# A nanobody against a DUF4357 domain

The target was a DUF4357 domain-containing protein from Eubacteriales, possibly represented here by a single domain.

Target sequence: MEIEVIAKGRNMCYDAVGIYDGKGLTVLKGSRISATVANKMNPVAVKLRESKDTVDDDFVLKRDVTFRSSSTAASFVTGSIANGMRVWKLKDGKPLGSIQEK

The site combined strand residues, including Glu4, Asp15, Val17 and Ile19, with a loop running from Leu28 to Arg32. Further acidic groups came from Glu2, Asp58 and Asp64. The binder was a 119-residue nanobody that engaged this surface mainly through CDR2 and CDR3.

Starting nanobody: QVKLEESGGGLVQAGRSLRLSCAASEHIDSLFSMGWFRQAPGKERESVAVIFISIDRASYADSVKGRFTISRDNAKKTLYLQMNSLKPEDTAVYYCAARSPRRVSYYSWGQGTQVTVSS

Numbering is sequential along each chain and follows no antibody scheme. All structures and binding effects were computed, and none was tested experimentally. Each step mutated the baseline, meaning the best design up to that point.

## CDR2 and the target's N-terminal glutamates

In step 1, p.Phe52Tyr/p.Arg57Lys was predicted to gain substantial affinity and became the baseline. Tyr52 kept the phenylalanine's packing against target Glu4, Ile19 and Leu28 and added a hydrogen bond to Glu4, while Lys57 preserved the salt bridge to target Glu2. Elsewhere, binder Val104 reached target Ser31, and binder Arg102 lost its bridge to target Asp56. The new hydroxyl plausibly suited a patch where hydrophobic side chains adjoined a carboxylate, although neither mutation was tested alone.

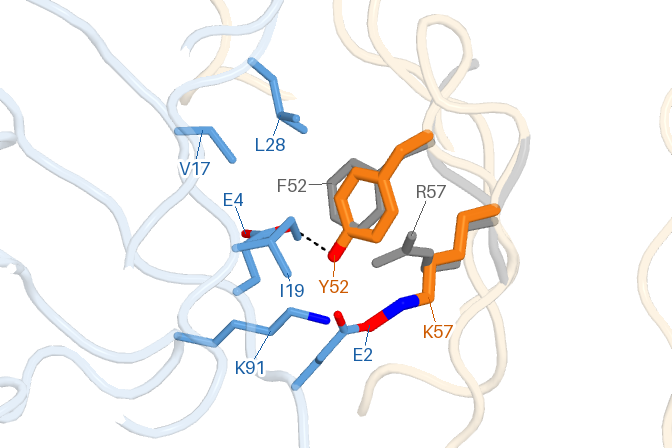
Binder p.Phe52Tyr/p.Arg57Lys near target Glu2, Glu4, Ile19 and Leu28, with old side chains gray, new ones orange and target residues blue. Dashes in these pictures mark polar contacts in a single prediction; the text counts only contacts that most of the models share.

In step 2, p.Ser54Gly/p.Val104Tyr appeared highly detrimental to predicted binding, and the complex could not be placed reliably. Ser54 had hydrogen-bonded to target Asp64 and lain against Lys29, while Val104 had nestled against target Asp15, Ala16, Val17, Gly30 and Ser31. Glycine removed the hydroxyl, and tyrosine may have been too large for the valine's niche.

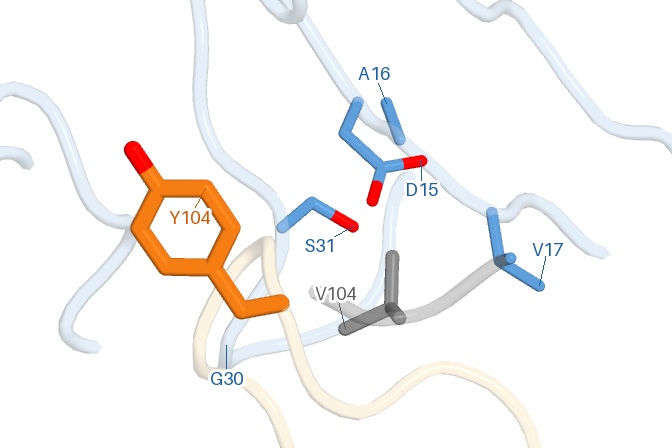
Binder p.Val104Tyr overlaid on the baseline pose, beside target Asp15, Ala16, Val17, Gly30 and Ser31.

Step 3, p.Tyr52Phe/p.Lys57Tyr, sharply reduced modeled binding and left the orientation uncertain. It removed both the hydroxyl that bonded to target Glu4 and the charge that paired with Glu2. The starting design had docked with Phe52, so that residue alone seemed an incomplete explanation.

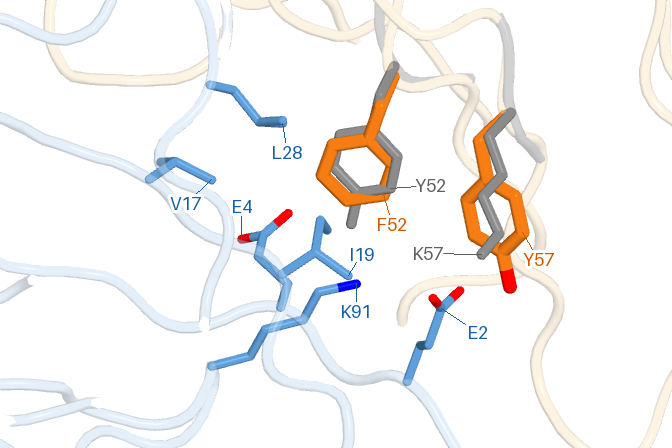
Binder p.Tyr52Phe/p.Lys57Tyr overlaid on the baseline pose, near target Glu2, Glu4, Ile19 and Leu28.

## CDR3 along the strands

In step 4, p.Arg99Asn/p.Tyr106Glu was classed as strongly affinity-lowering in the prediction. Arg99 had formed a salt bridge with target Glu4, whereas the shorter, neutral asparagine made no lasting contact. Glu106 still met target Met12 but lost the tyrosine's packing on Lys8. Small gains elsewhere, including a hydrogen bond from binder Ser59 to target Glu4, apparently did not compensate.

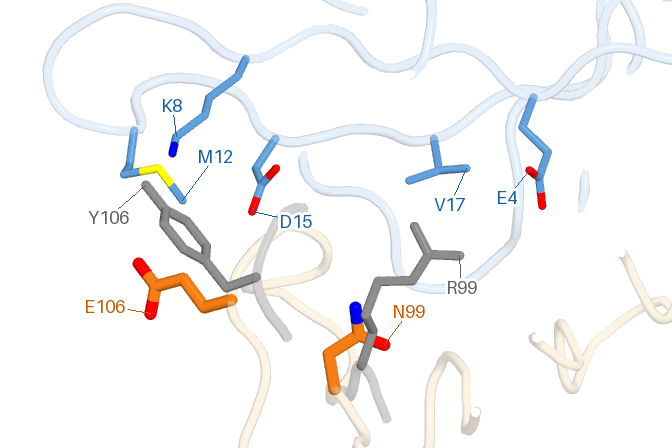
Binder p.Arg99Asn/p.Tyr106Glu with target Glu4, Lys8, Met12 and Asp15.

Step 5, p.Ile55Asn/p.Val104Ile, gave what was expected to be a much worse binder. Ile55 had rested on target Leu28, but the polar asparagine only grazed Asp64. Ile104 kept most of the valine's contacts, losing target Gly30. Binder Ser54 and Arg102 also lost their hydrogen bonds to target Asp64 and Gly30, respectively, which suggested that the disturbance spread to neighbors.

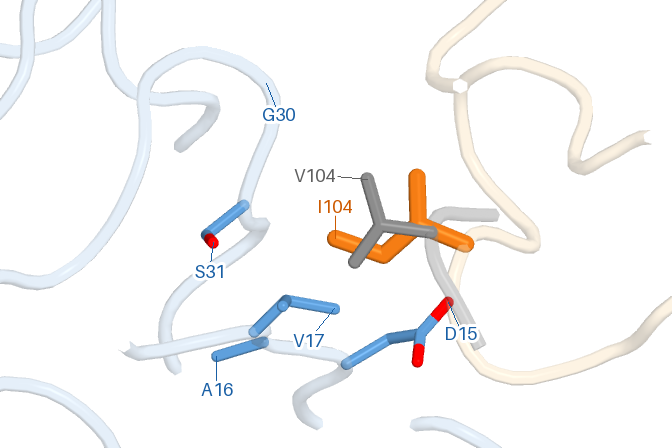
Binder p.Val104Ile against target Asp15, Ala16, Val17, Gly30 and Ser31.

## Around the target's Leu28–Arg32 loop

In step 6, p.Phe32Val/p.Pro101Leu was predicted to lose affinity. The smaller Val32 retained target Leu28 but no longer reached Val17. Leu101 packed against target Gly30, which the proline had only brushed, and binder Val104 lost target Ser31. Replacing proline may have loosened CDR3, but the two effects could not be separated.

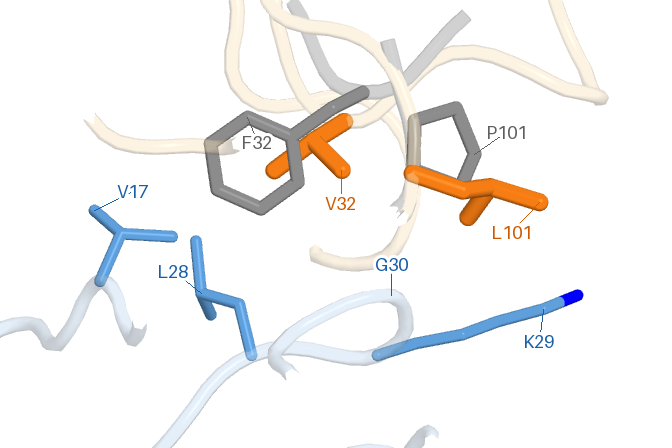
Binder p.Phe32Val/p.Pro101Leu beside target Val17, Leu28, Lys29 and Gly30.

In step 7, p.Tyr52Val/p.Pro101Asn looked very harmful to computed binding, and no dependable arrangement emerged. Valine lacked the reach and hydroxyl with which Tyr52 had engaged target Glu4, Ile19 and Leu28. Pro101 had made little contact, so any cost there was more likely a matter of loop shape.

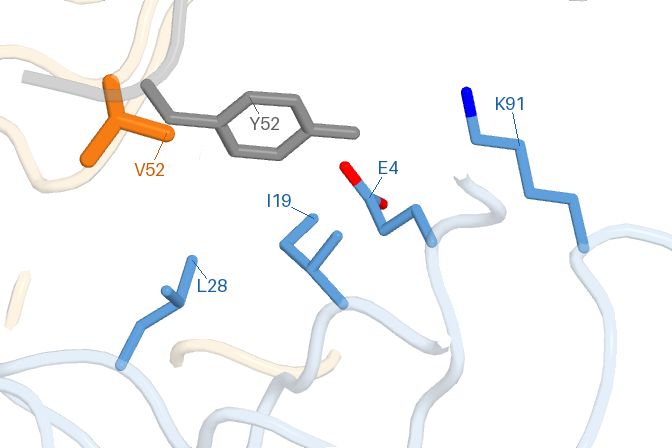
Binder p.Tyr52Val with target Glu4, Ile19, Leu28 and Lys91.

Step 8, p.Met34Trp/p.Tyr52Phe, greatly weakened predicted binding and yielded no trustworthy docking. Phenylalanine again removed the hydroxyl that had served target Glu4. Met34 had no persistent target contact, though a bulky tryptophan there could have disturbed the nanobody's own packing.

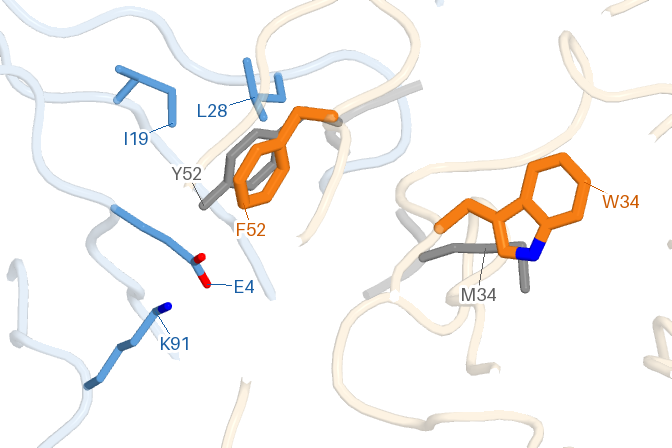
Binder p.Met34Trp/p.Tyr52Phe shown with target Glu4, Ile19, Leu28 and Lys91.

## The acidic rim

In step 9, p.Lys57Tyr/p.Ser105Asp was rated as markedly lowering the modeled affinity, with its placement unresolved. Tyrosine could not replace the lysine's salt bridge to target Glu2. Ser105 had touched target Lys8 and bonded to Asp15 through both backbone and side chain, so aspartate there probably set one carboxylate against another.

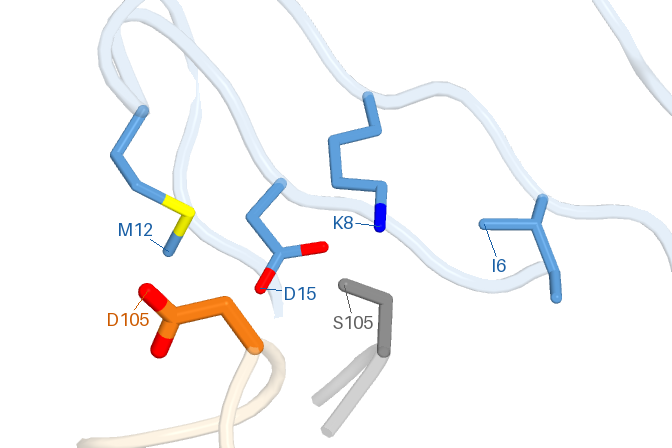
Binder p.Ser105Asp overlaid on the baseline pose, near target Lys8, Met12 and Asp15.

Step 10, p.Ile55Val/p.Arg102Pro, produced a far poorer binder by prediction. Arg102 had made backbone hydrogen bonds with target Gly30 and Arg32, a salt bridge with Asp58 and packing contact with Val60. Proline, which has neither a charge nor a backbone NH, made only glancing contacts. The shorter Val55 also largely lost its hold on target Leu28.

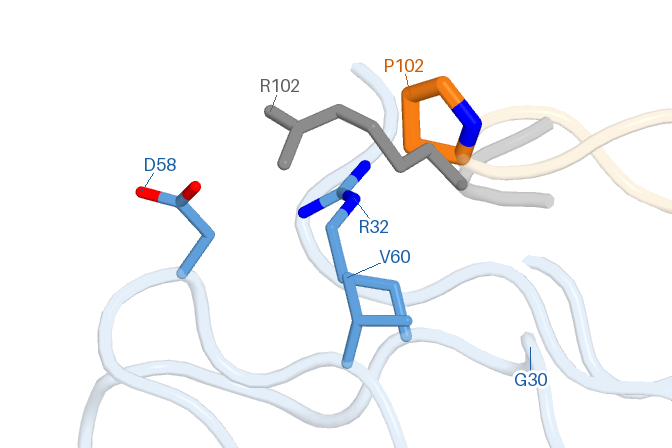
Binder p.Arg102Pro with target Gly30, Arg32, Asp58 and Val60.

In step 11, p.Tyr52Ala/p.Arg103Asp was expected to lose much of the baseline's affinity, and the model settled on no clear complex. Alanine removed the ring that had covered target Glu4, Ile19 and Leu28. Arg103 had only skimmed target Met12 and Asp15, but reversing its charge near Asp15 may have added repulsion.

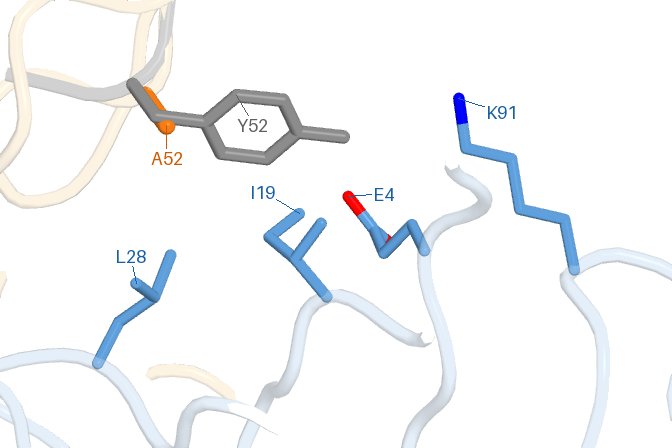
Binder p.Tyr52Ala overlaid on the baseline pose, with target Glu4, Ile19 and Leu28.

## CDR1 and the middle of CDR3

In step 12, p.Phe32Val/p.Arg103Lys appeared beneficial to predicted binding and became the baseline. Val32 again kept target Leu28 and gave up Val17, while Lys103 stayed positive and just brushed target Asp15. Binder Pro101 now packed on target Gly30, and binder Val104 lost target Ser31. These contacts did not explain the gain. Since p.Phe32Val had also featured in step 6, its partner mutation evidently mattered.

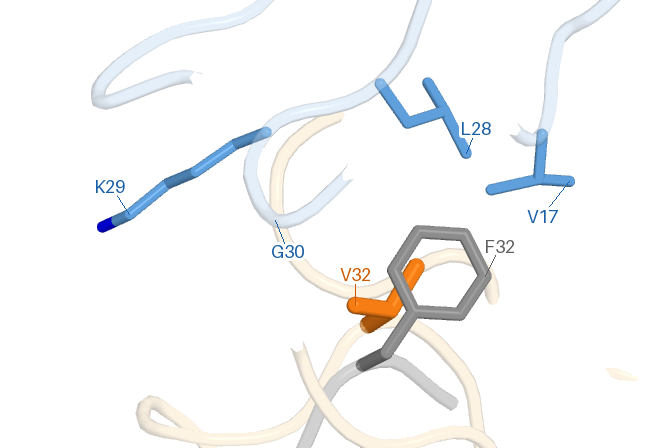
Binder p.Phe32Val beside target Val17, Leu28, Lys29 and Gly30.

Step 13, p.Arg99Lys/p.Arg102Asp, reduced computed binding severely and left no credible binding mode. Lys99 retained the charge, though not the geometry, of the arginine that had paired with target Glu4. Asp102 put a negative charge where arginine had bridged to target Asp58, which seemed the likelier problem.

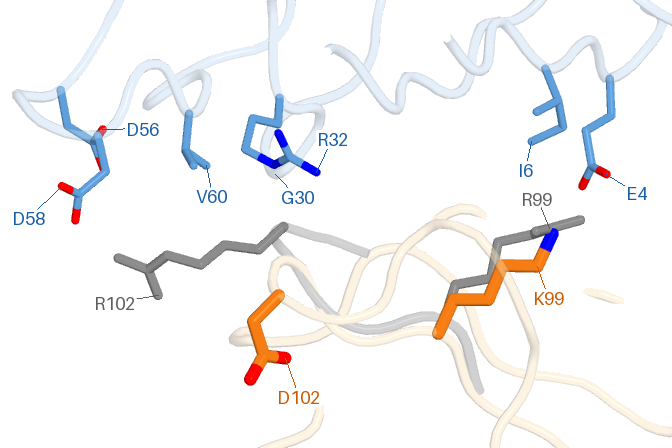
Binder p.Arg99Lys/p.Arg102Asp overlaid on the baseline pose, near target Glu4, Gly30, Arg32, Asp58 and Val60.

## The strands bearing Glu4 and Asp15

In step 14, p.Tyr52Asn/p.Arg99Val fell among the strongly affinity-lowering predictions, without a well-defined pose. Both original side chains had engaged target Glu4, one by a hydrogen bond and the other by a salt bridge. Valine could make neither interaction, and asparagine was probably too short to stand in for tyrosine.

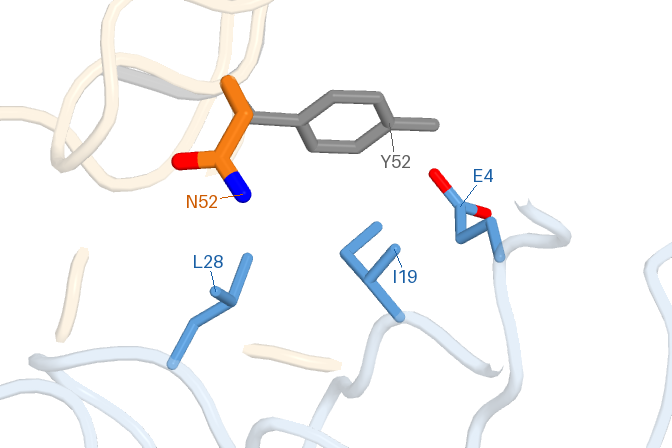
Binder p.Tyr52Asn overlaid on the baseline pose, with target Glu4, Ile19 and Leu28.

Step 15, p.Val104Lys/p.Tyr106Trp, was probably a much weaker binder, and its modeled position was unreliable. Val104 had combined a backbone hydrogen bond to target Asp15 with packing along Asp15, Ala16 and Val17, and Tyr106 had rested on target Met12. Both replacements were larger, so crowding may have outweighed any attraction between lysine and the nearby aspartate.

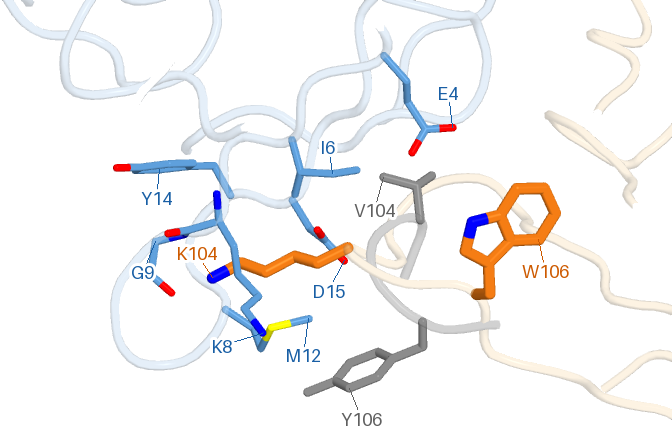
Binder p.Val104Lys/p.Tyr106Trp overlaid on the baseline pose, near target Lys8, Met12, Tyr14 and Asp15.

In step 16, p.Tyr52Asn/p.Ser105Gly was predicted to lose considerable affinity, and no convincing complex formed. Asparagine lacked the aromatic surface that had lain on target Ile19 and Leu28. Glycine removed the hydroxyl that bonded to target Asp15 and may have made the adjoining backbone more mobile.

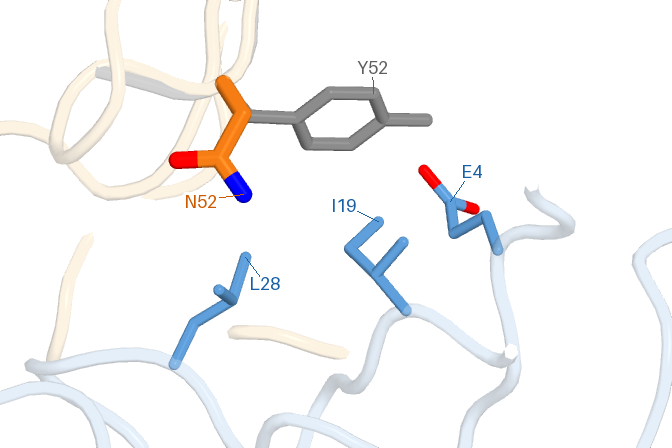
Binder p.Tyr52Asn superimposed on the baseline pose, beside target Glu4, Ile19 and Leu28.

## The tip of CDR2

In step 17, p.Ser54Phe/p.Lys57Glu appeared very damaging to modeled binding, with the docking left in doubt. Phenylalanine could not reproduce the serine's hydrogen bond to target Asp64 and brought bulk next to Lys29. Glu57 presumably turned the attraction to target Glu2 into repulsion.

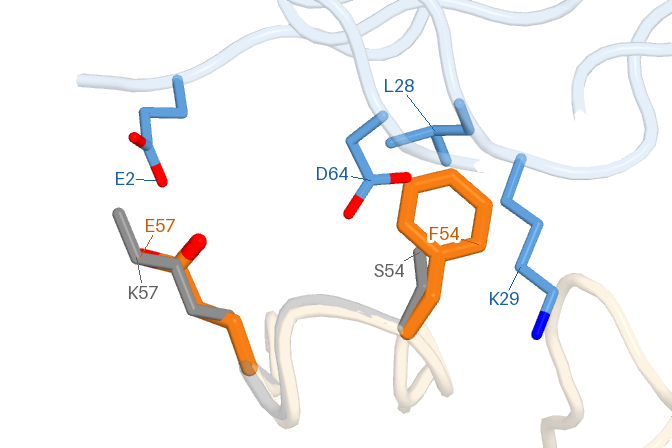
Binder p.Ser54Phe/p.Lys57Glu overlaid on the baseline pose, with target Glu2, Leu28, Lys29 and Asp64.

Step 18, p.Tyr52Phe/p.Ile55Phe, cut predicted binding substantially. Phe52 still lay against target Glu4 and Ile19 but lost both the hydrogen bond and the contact with Leu28. Phe55 extended beyond the isoleucine's Leu28 contact to target Ile19 and Asp64. The two rings may have competed for one patch, and the added packing did not offset the losses.

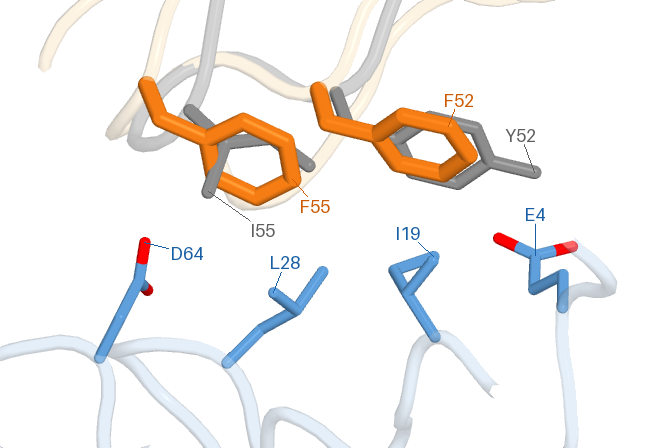
Binder p.Tyr52Phe/p.Ile55Phe against target Glu4, Ile19, Leu28 and Asp64.

## What the target wanted from a binder

The best design overall came from step 12 and carried p.Phe32Val/p.Phe52Tyr/p.Arg57Lys/p.Arg103Lys. It had a confidently modeled interface and was predicted to bind far better than the start.

Final nanobody: QVKLEESGGGLVQAGRSLRLSCAASEHIDSLVSMGWFRQAPGKERESVAVIYISIDKASYADSVKGRFTISRDNAKKTLYLQMNSLKPEDTAVYYCAARSPRKVSYYSWGQGTQVTVSS

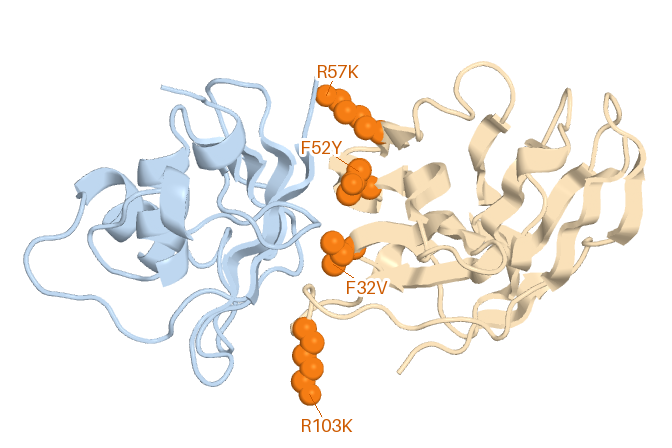
The whole final complex, with the target pale blue, the binder pale orange and side chains that differ from the start as orange spheres.

Because mutations came in pairs, preferences at individual positions remained inferences. In CDR2, the predictions favored Tyr52, offering a ring to target Ile19 and Leu28 and a hydroxyl to Glu4. They also favored a small hydrogen-bond donor at 54 for target Asp64, isoleucine at 55 for Leu28 and a positive charge at 57 for Glu2.

In CDR3, they favored arginines at 99 and 102, facing target Glu4 and Asp58, with the backbone of 102 free to bond to the target loop. The compact Val104 and Ser105 held target Asp15, and Tyr106 covered Met12. The best design also retained Pro101 and paired Val32 with a still-positive Lys103.

The predictions argued against variants that put acidic or neutral residues in place of the binder's salt-bridging ones, added a carboxylate near target Asp15, enlarged position 104 or replaced Tyr52.